The target is the bacterial transcription termination/antitermination protein NusG.

Target sequence: MSEKKWYALRVYSGKEALAKAHIEHEIKLQGIKDKVGHIIIPSENIIEMKDGKKRVKNRVFFPGYMIIEMVMDSQTKHIIENAPGVVSFVGPKNQPTPLRESEVKSILSKIEKSRETEVKGKVSVPFKVGDPIRVIDGPFNDFTGFVEEINEEKNKVKVNISIFGRPTPVELDFLQVELEK

Starting antibody Fv, with heavy chain (HC) and light chain (LC) each numbered sequentially: VH: QVQLVQSGGGVVQPRRSLRLSCAASGFTFSDHDMHWVRQAPGKGLEWVAVITMLFGEKYYADSVKGRFTVSRDNSKNTLYLQMNSLRAEDTSVYYCARQKIFYLGSGDYALAFDTWGQGTLVTVSS VL: QPVLTQPPSASGSPGQRVTISCSGSSSNIGSNSVNWYQQLPGTAPKLLIYSNNKRPSGVPDRFSGSKSGTSASLAISGLQSEDEAVYYCAAEDYRIPFSNVFGGGTKLTVL

All structures and binding effects here come from computer modelling, and none has been measured.

It seems from the prediction that the HC Glu57Lys + HC Ile101Leu mutant binds NusG far less strongly than the parent, which is the best design so far and here means the starting antibody. In the parent, HC Glu57 in CDR-H2 hydrogen bonds to NusG Tyr65 and lies against that ring and Val90, while HC Ile101 in CDR-H3 rests on NusG Pro63. The mutant has no reliable pose. Lysine reverses the charge and cannot accept a hydrogen bond as glutamate does, which makes it a natural suspect, but the shifted branch of leucine could also matter. Both mutations are dropped.

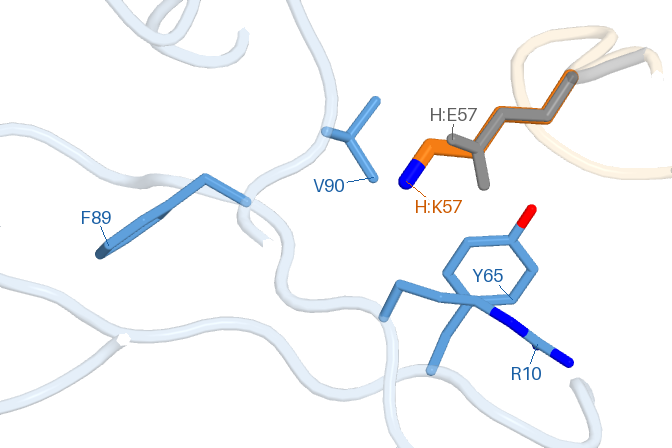
HC Glu57Lys laid onto the parent's pose near NusG Arg10, Tyr65, Phe89 and Val90, with the old side chain in gray, the new one in orange and target residues in blue. Here and below, any dashes link polar atoms that lie close in one sampled model; the description keeps to bonds found in a majority of the models.

With HC Ser106Asp, the predicted hold on the target is essentially unchanged. This CDR-H3 serine has no consistent contact with NusG, and the aspartate only grazes the target's Val56, Lys57 and Asn58. A negative charge near a lysine looks attractive, but no salt bridge forms, and the parent keeps its serine.

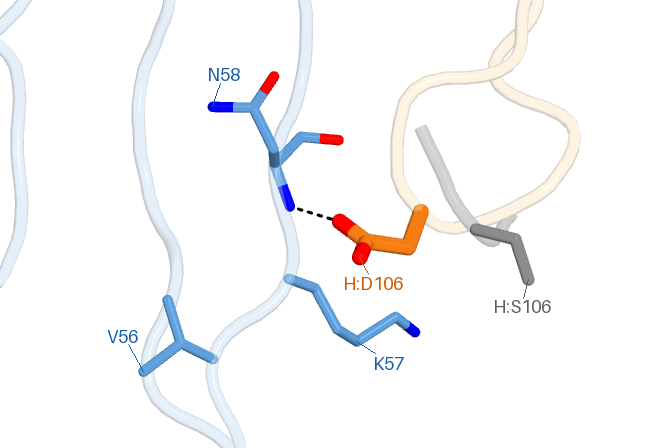
HC Ser106Asp beside NusG Val56, Lys57 and Asn58.

A quick pass on LC Ser31Glu suggests that it is neutral for predicted binding. Serine at this CDR-L1 position just brushes NusG Lys15, and glutamate does the same despite its longer reach and opposite charge to the lysine. Charges at the edge of an interface often stay surrounded by water, which may be why nothing is gained. The mutation is not kept.

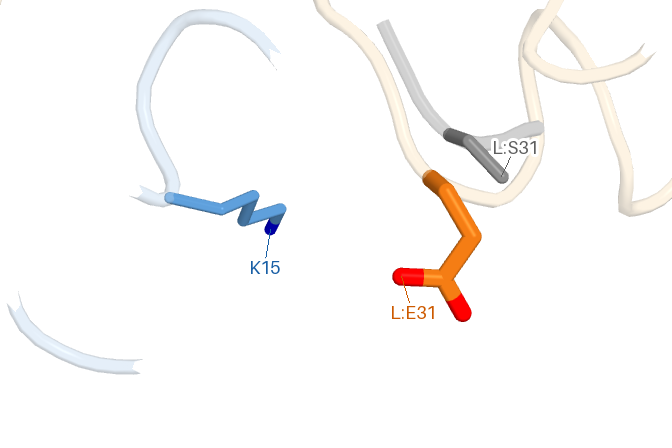
LC Ser31Glu beside NusG Lys15.

The HC Phe55Val mutant is expected to bind much less strongly than the parent. HC Phe55 extends from CDR-H2 into a hydrophobic patch formed by NusG Ala8, Tyr65, Val90, Leu99 and Ile107. With valine, the model cannot settle on a position for the antibody. Valine is also hydrophobic, but it is probably too short to cover the surface that the phenyl ring spans. Phenylalanine stays.

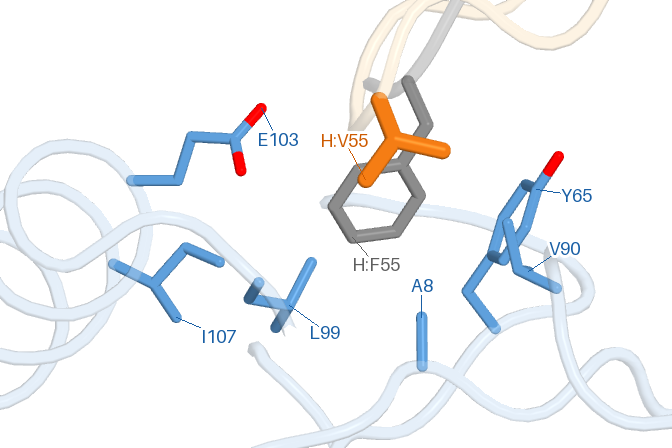
HC Phe55Val among NusG Ala8, Tyr65, Val90, Leu99, Glu103 and Ile107.

With HC Tyr103Leu, the modelled hold loosens sharply. The CDR-H3 tyrosine lies along NusG Arg59 and hydrogen bonds to the backbone of the target's Val60. Leucine has neither a flat face to lay against the arginine nor a polar group on its side chain, and either loss could explain why no convincing complex emerges. The parent is retained.

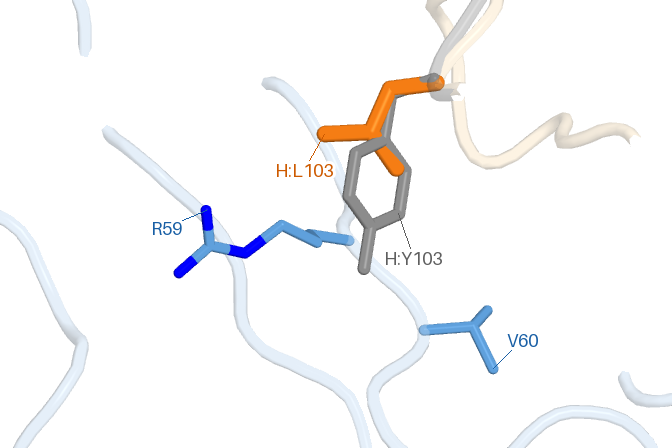
HC Tyr103Leu next to NusG Arg59 and Val60.

HC Tyr109Asn seems to hurt predicted binding badly. Also in CDR-H3, HC Tyr109 nestles against NusG Gly14, Glu16, Val60 and Pro63, and it hydrogen bonds to Glu16 and to the backbone of Gly14. Asparagine can form hydrogen bonds too, but it likely lacks the reach and the bulk to do this job. The mutant yields no dependable pose and is set aside.

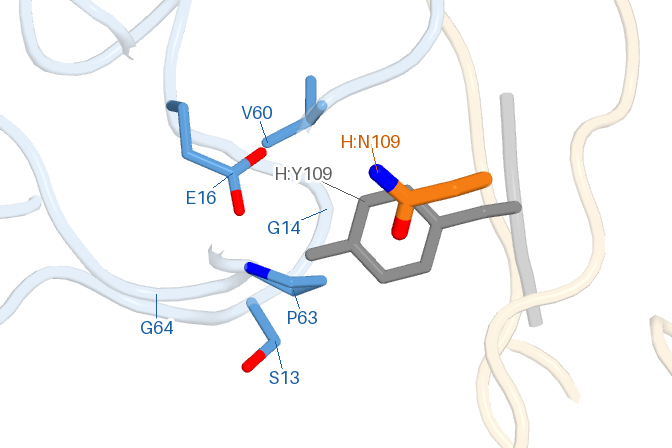
HC Tyr109Asn with NusG Gly14, Glu16, Val60 and Pro63 around it.

It appears that the HC Phe113Leu + LC Tyr94Asp mutant binds about as strongly as the parent in the model. HC position 113, in CDR-H3, makes no lasting contact with the target as either residue. In CDR-L3, LC Tyr94 leans on NusG Tyr12, and the aspartate keeps touching that ring, while nearby LC Phe98 picks up a contact with NusG Gly64. The loop seems able to accommodate the smaller, charged residue in this combination, although opposing effects of the two mutations could be cancelling. Neither is carried forward.

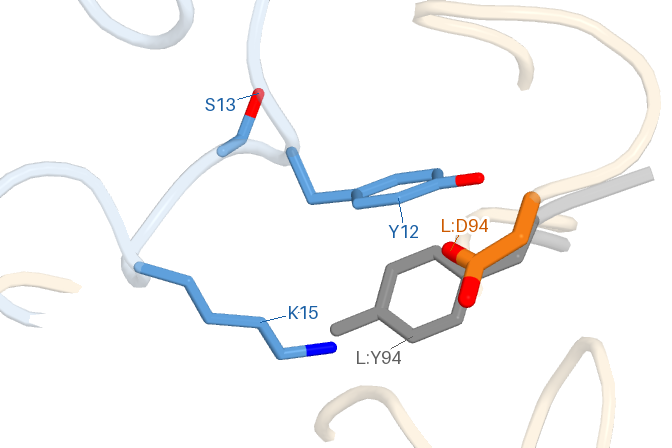
LC Tyr94Asp near NusG Tyr12, Ser13 and Lys15.

With HC Met53Gln, the predicted hold on the target tightens. The CDR-H2 methionine sits against NusG Phe62. Glutamine, which is similar in length, preserves that contact and adds a hydrogen bond to the backbone of the target's Phe61. The gain plausibly comes from the amide finding a polar partner that methionine leaves unused, without giving up the packing. This mutant becomes the parent.

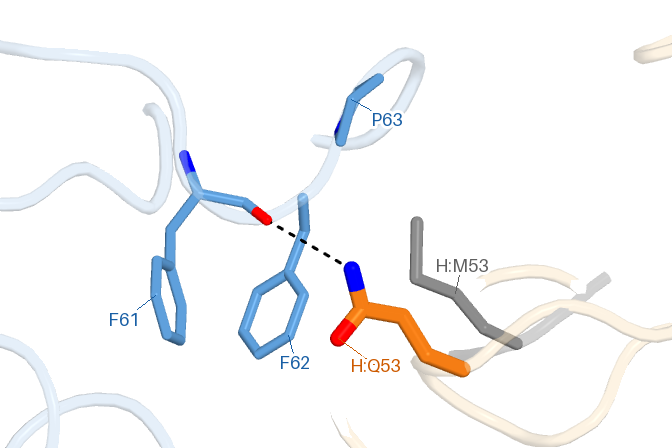
HC Met53Gln beside NusG Phe61, Phe62 and Pro63.

A quick look at HC Leu54Phe + HC Tyr103Met points to weaker predicted binding. At HC position 54 in CDR-H2, phenylalanine touches the same NusG residues as leucine, namely Phe62, Tyr65 and Ile107, and its backbone gains a hydrogen bond to Tyr65. Its neighbor HC Phe55, however, loses touch with Ile107. HC Met103 lies against NusG Asn58 and Arg59 but lacks the tyrosine's hydrogen bond to Val60. That loss would fit the earlier leucine result, though crowding by the new ring at position 54 may contribute. Both mutations are discarded.

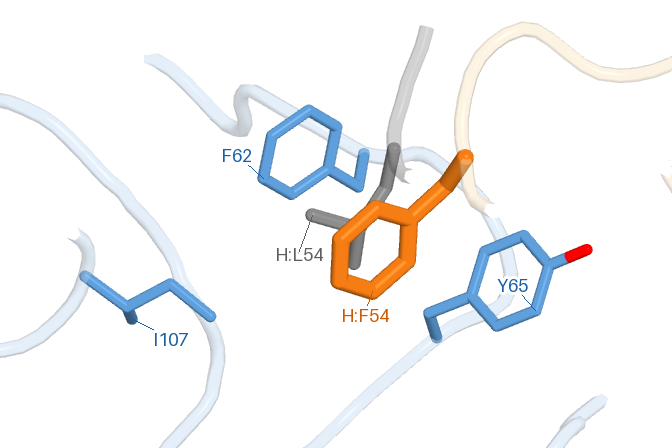
HC Leu54Phe against NusG Phe62, Tyr65 and Ile107.

On the parent carrying HC Gln53, the HC Ser106Asp mutant again seems to bind about as strongly, by prediction. The serine now skims NusG Glu48, whereas the aspartate skims Lys57 and Asn58. Moving from the fringe of an acidic residue to the fringe of a basic one still produces no firm interaction, so the serine remains.

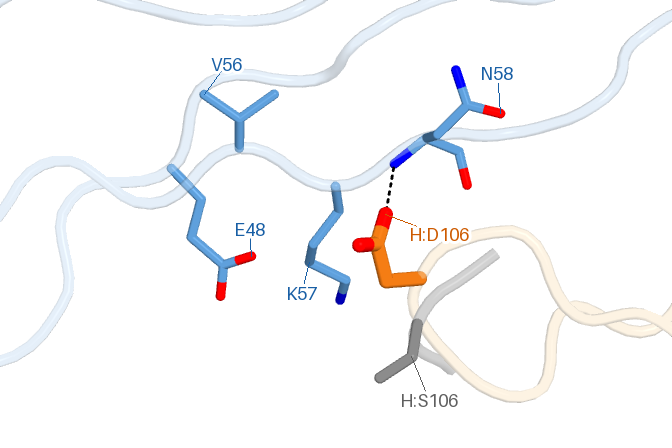
HC Ser106Asp near NusG Glu48, Val56, Lys57 and Asn58.

With HC Tyr109Gln, the computed hold loosens greatly. Glutamine reaches further than the asparagine tried earlier, yet it touches only NusG Val60. The tyrosine's packing on the target's Gly14, Glu16 and Pro63 disappears, along with its hydrogen bonds. Taken together, the two amides suggest that polarity is not enough here, and that the site needs a broad ring to fill the space and position the hydroxyl. The parent keeps its tyrosine.

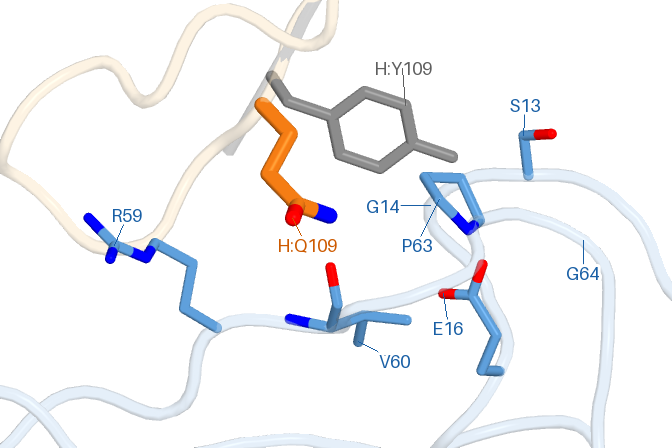
HC Tyr109Gln among NusG Gly14, Glu16, Arg59, Val60 and Pro63.

A first pass on HC Gln99Glu + HC Gly107Tyr indicates a boost to predicted binding. Both sit in CDR-H3, where position 99 has no regular contact with NusG before or after. HC Gly107 hardly reaches the target's Asn58, but tyrosine settles against Ala17, Ile41 and Asn58, and its backbone hydrogen bonds to the backbone of Asn58. Next door, HC Ser106 now hydrogen bonds to the side chain and backbone of that same asparagine, while HC Phe55 gives up its contact with NusG Ile107. The tyrosine probably covers unused surface and steadies the loop, but it is not tested alone, so an indirect effect of the glutamate remains possible. Both mutations pass into the new parent.

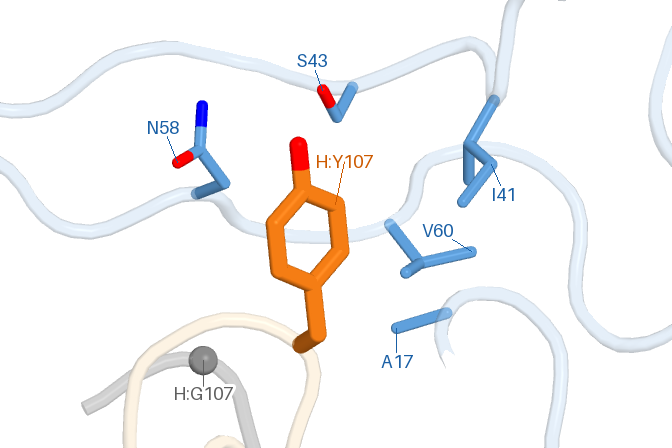
HC Gly107Tyr with NusG Ala17, Ile41, Ser43, Asn58 and Val60.

The LC Tyr94Asp mutant is predicted to bind far less strongly than this parent. The tyrosine it replaces rests on NusG Tyr12, and with aspartate there is no trustworthy pose. Losing ring-to-ring packing cannot be the whole story, because the same mutation is tolerated in the earlier pairing with HC Phe113Leu. That partner mutation is absent here and the parent has changed, and the contacts do not reveal which difference matters. The tyrosine is kept.

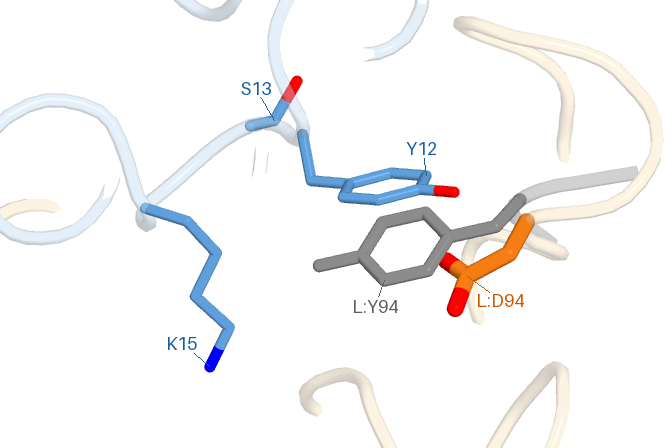
LC Tyr94Asp laid onto the parent's pose near NusG Tyr12, Ser13 and Lys15.

With LC Glu92Leu, the antibody's modelled grip on the target tightens. This CDR-L3 position makes only glancing contact with NusG Ser13, whether it is glutamate or leucine. The changes appear further away, where the backbone of HC Leu54 hydrogen bonds to NusG Tyr65 and HC Ser106 packs against the target's Lys57. Replacing a charge with a hydrophobic side chain may help the loops settle, but the local contacts do not explain the gain. The mutation is kept.

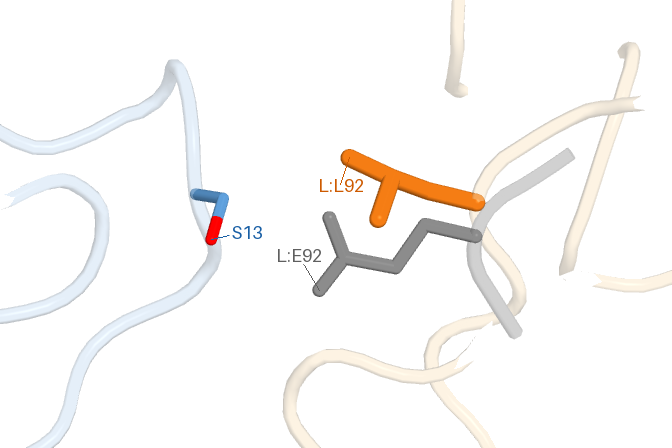
LC Glu92Leu beside NusG Ser13.

That mutant is the best design overall. It carries HC Met53Gln + HC Gln99Glu + HC Gly107Tyr + LC Glu92Leu, has a confidently modelled interface, and is predicted to bind much more strongly than the starting antibody.

Final sequence: VH: QVQLVQSGGGVVQPRRSLRLSCAASGFTFSDHDMHWVRQAPGKGLEWVAVITQLFGEKYYADSVKGRFTVSRDNSKNTLYLQMNSLRAEDTSVYYCAREKIFYLGSYDYALAFDTWGQGTLVTVSS VL: QPVLTQPPSASGSPGQRVTISCSGSSSNIGSNSVNWYQQLPGTAPKLLIYSNNKRPSGVPDRFSGSKSGTSASLAISGLQSEDEAVYYCAALDYRIPFSNVFGGGTKLTVL

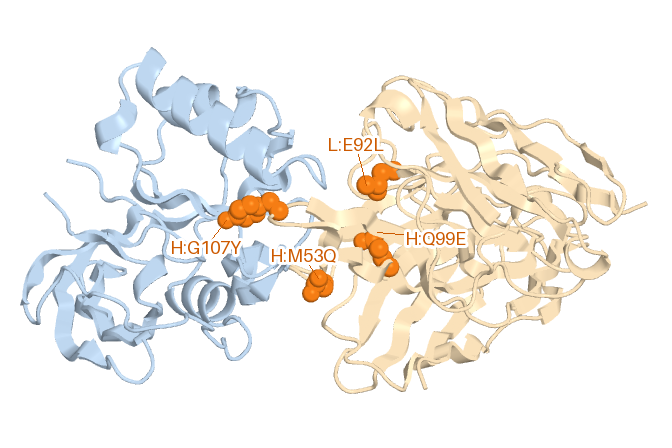
The final complex, with NusG in pale blue, the antibody in pale orange and the side chains that differ from the start as orange spheres.

The predictions favor a binder that covers NusG's hydrophobic surfaces with large side chains and hydrogen bonds to the backbone beside them. In CDR-H2, that means a phenyl ring at HC 55 for the patch around the target's Tyr65 and Val90, with leucine retained at HC 54 and glutamine at HC 53 to reach the Phe61 backbone. An acid suits HC 57, where the final model shows a salt bridge to NusG Arg10 as well as the hydrogen bond to Tyr65. HC Tyr59 and LC Phe98 also meet Arg10, and HC Asp31 pairs with NusG Lys110, though these antibody positions are untested.

In CDR-H3, the predictions favor tyrosine at HC 103 for NusG Arg59 and Val60, and at HC 109 for the site bounded by Gly14, Glu16 and Pro63. They also favor tyrosine at HC 107, near the target's Ala17, Ile41 and Asn58, at least alongside HC Glu99. On the light chain, leucine is preferred to glutamate at LC 92, and tyrosine is the safer choice at LC 94, facing NusG Tyr12. Adding acids near the target's peripheral Lys15 and Lys57 brings no predicted benefit. The main thing to avoid is trading the aromatic rings at HC 55, 103 and 109 for smaller aliphatic or amide side chains.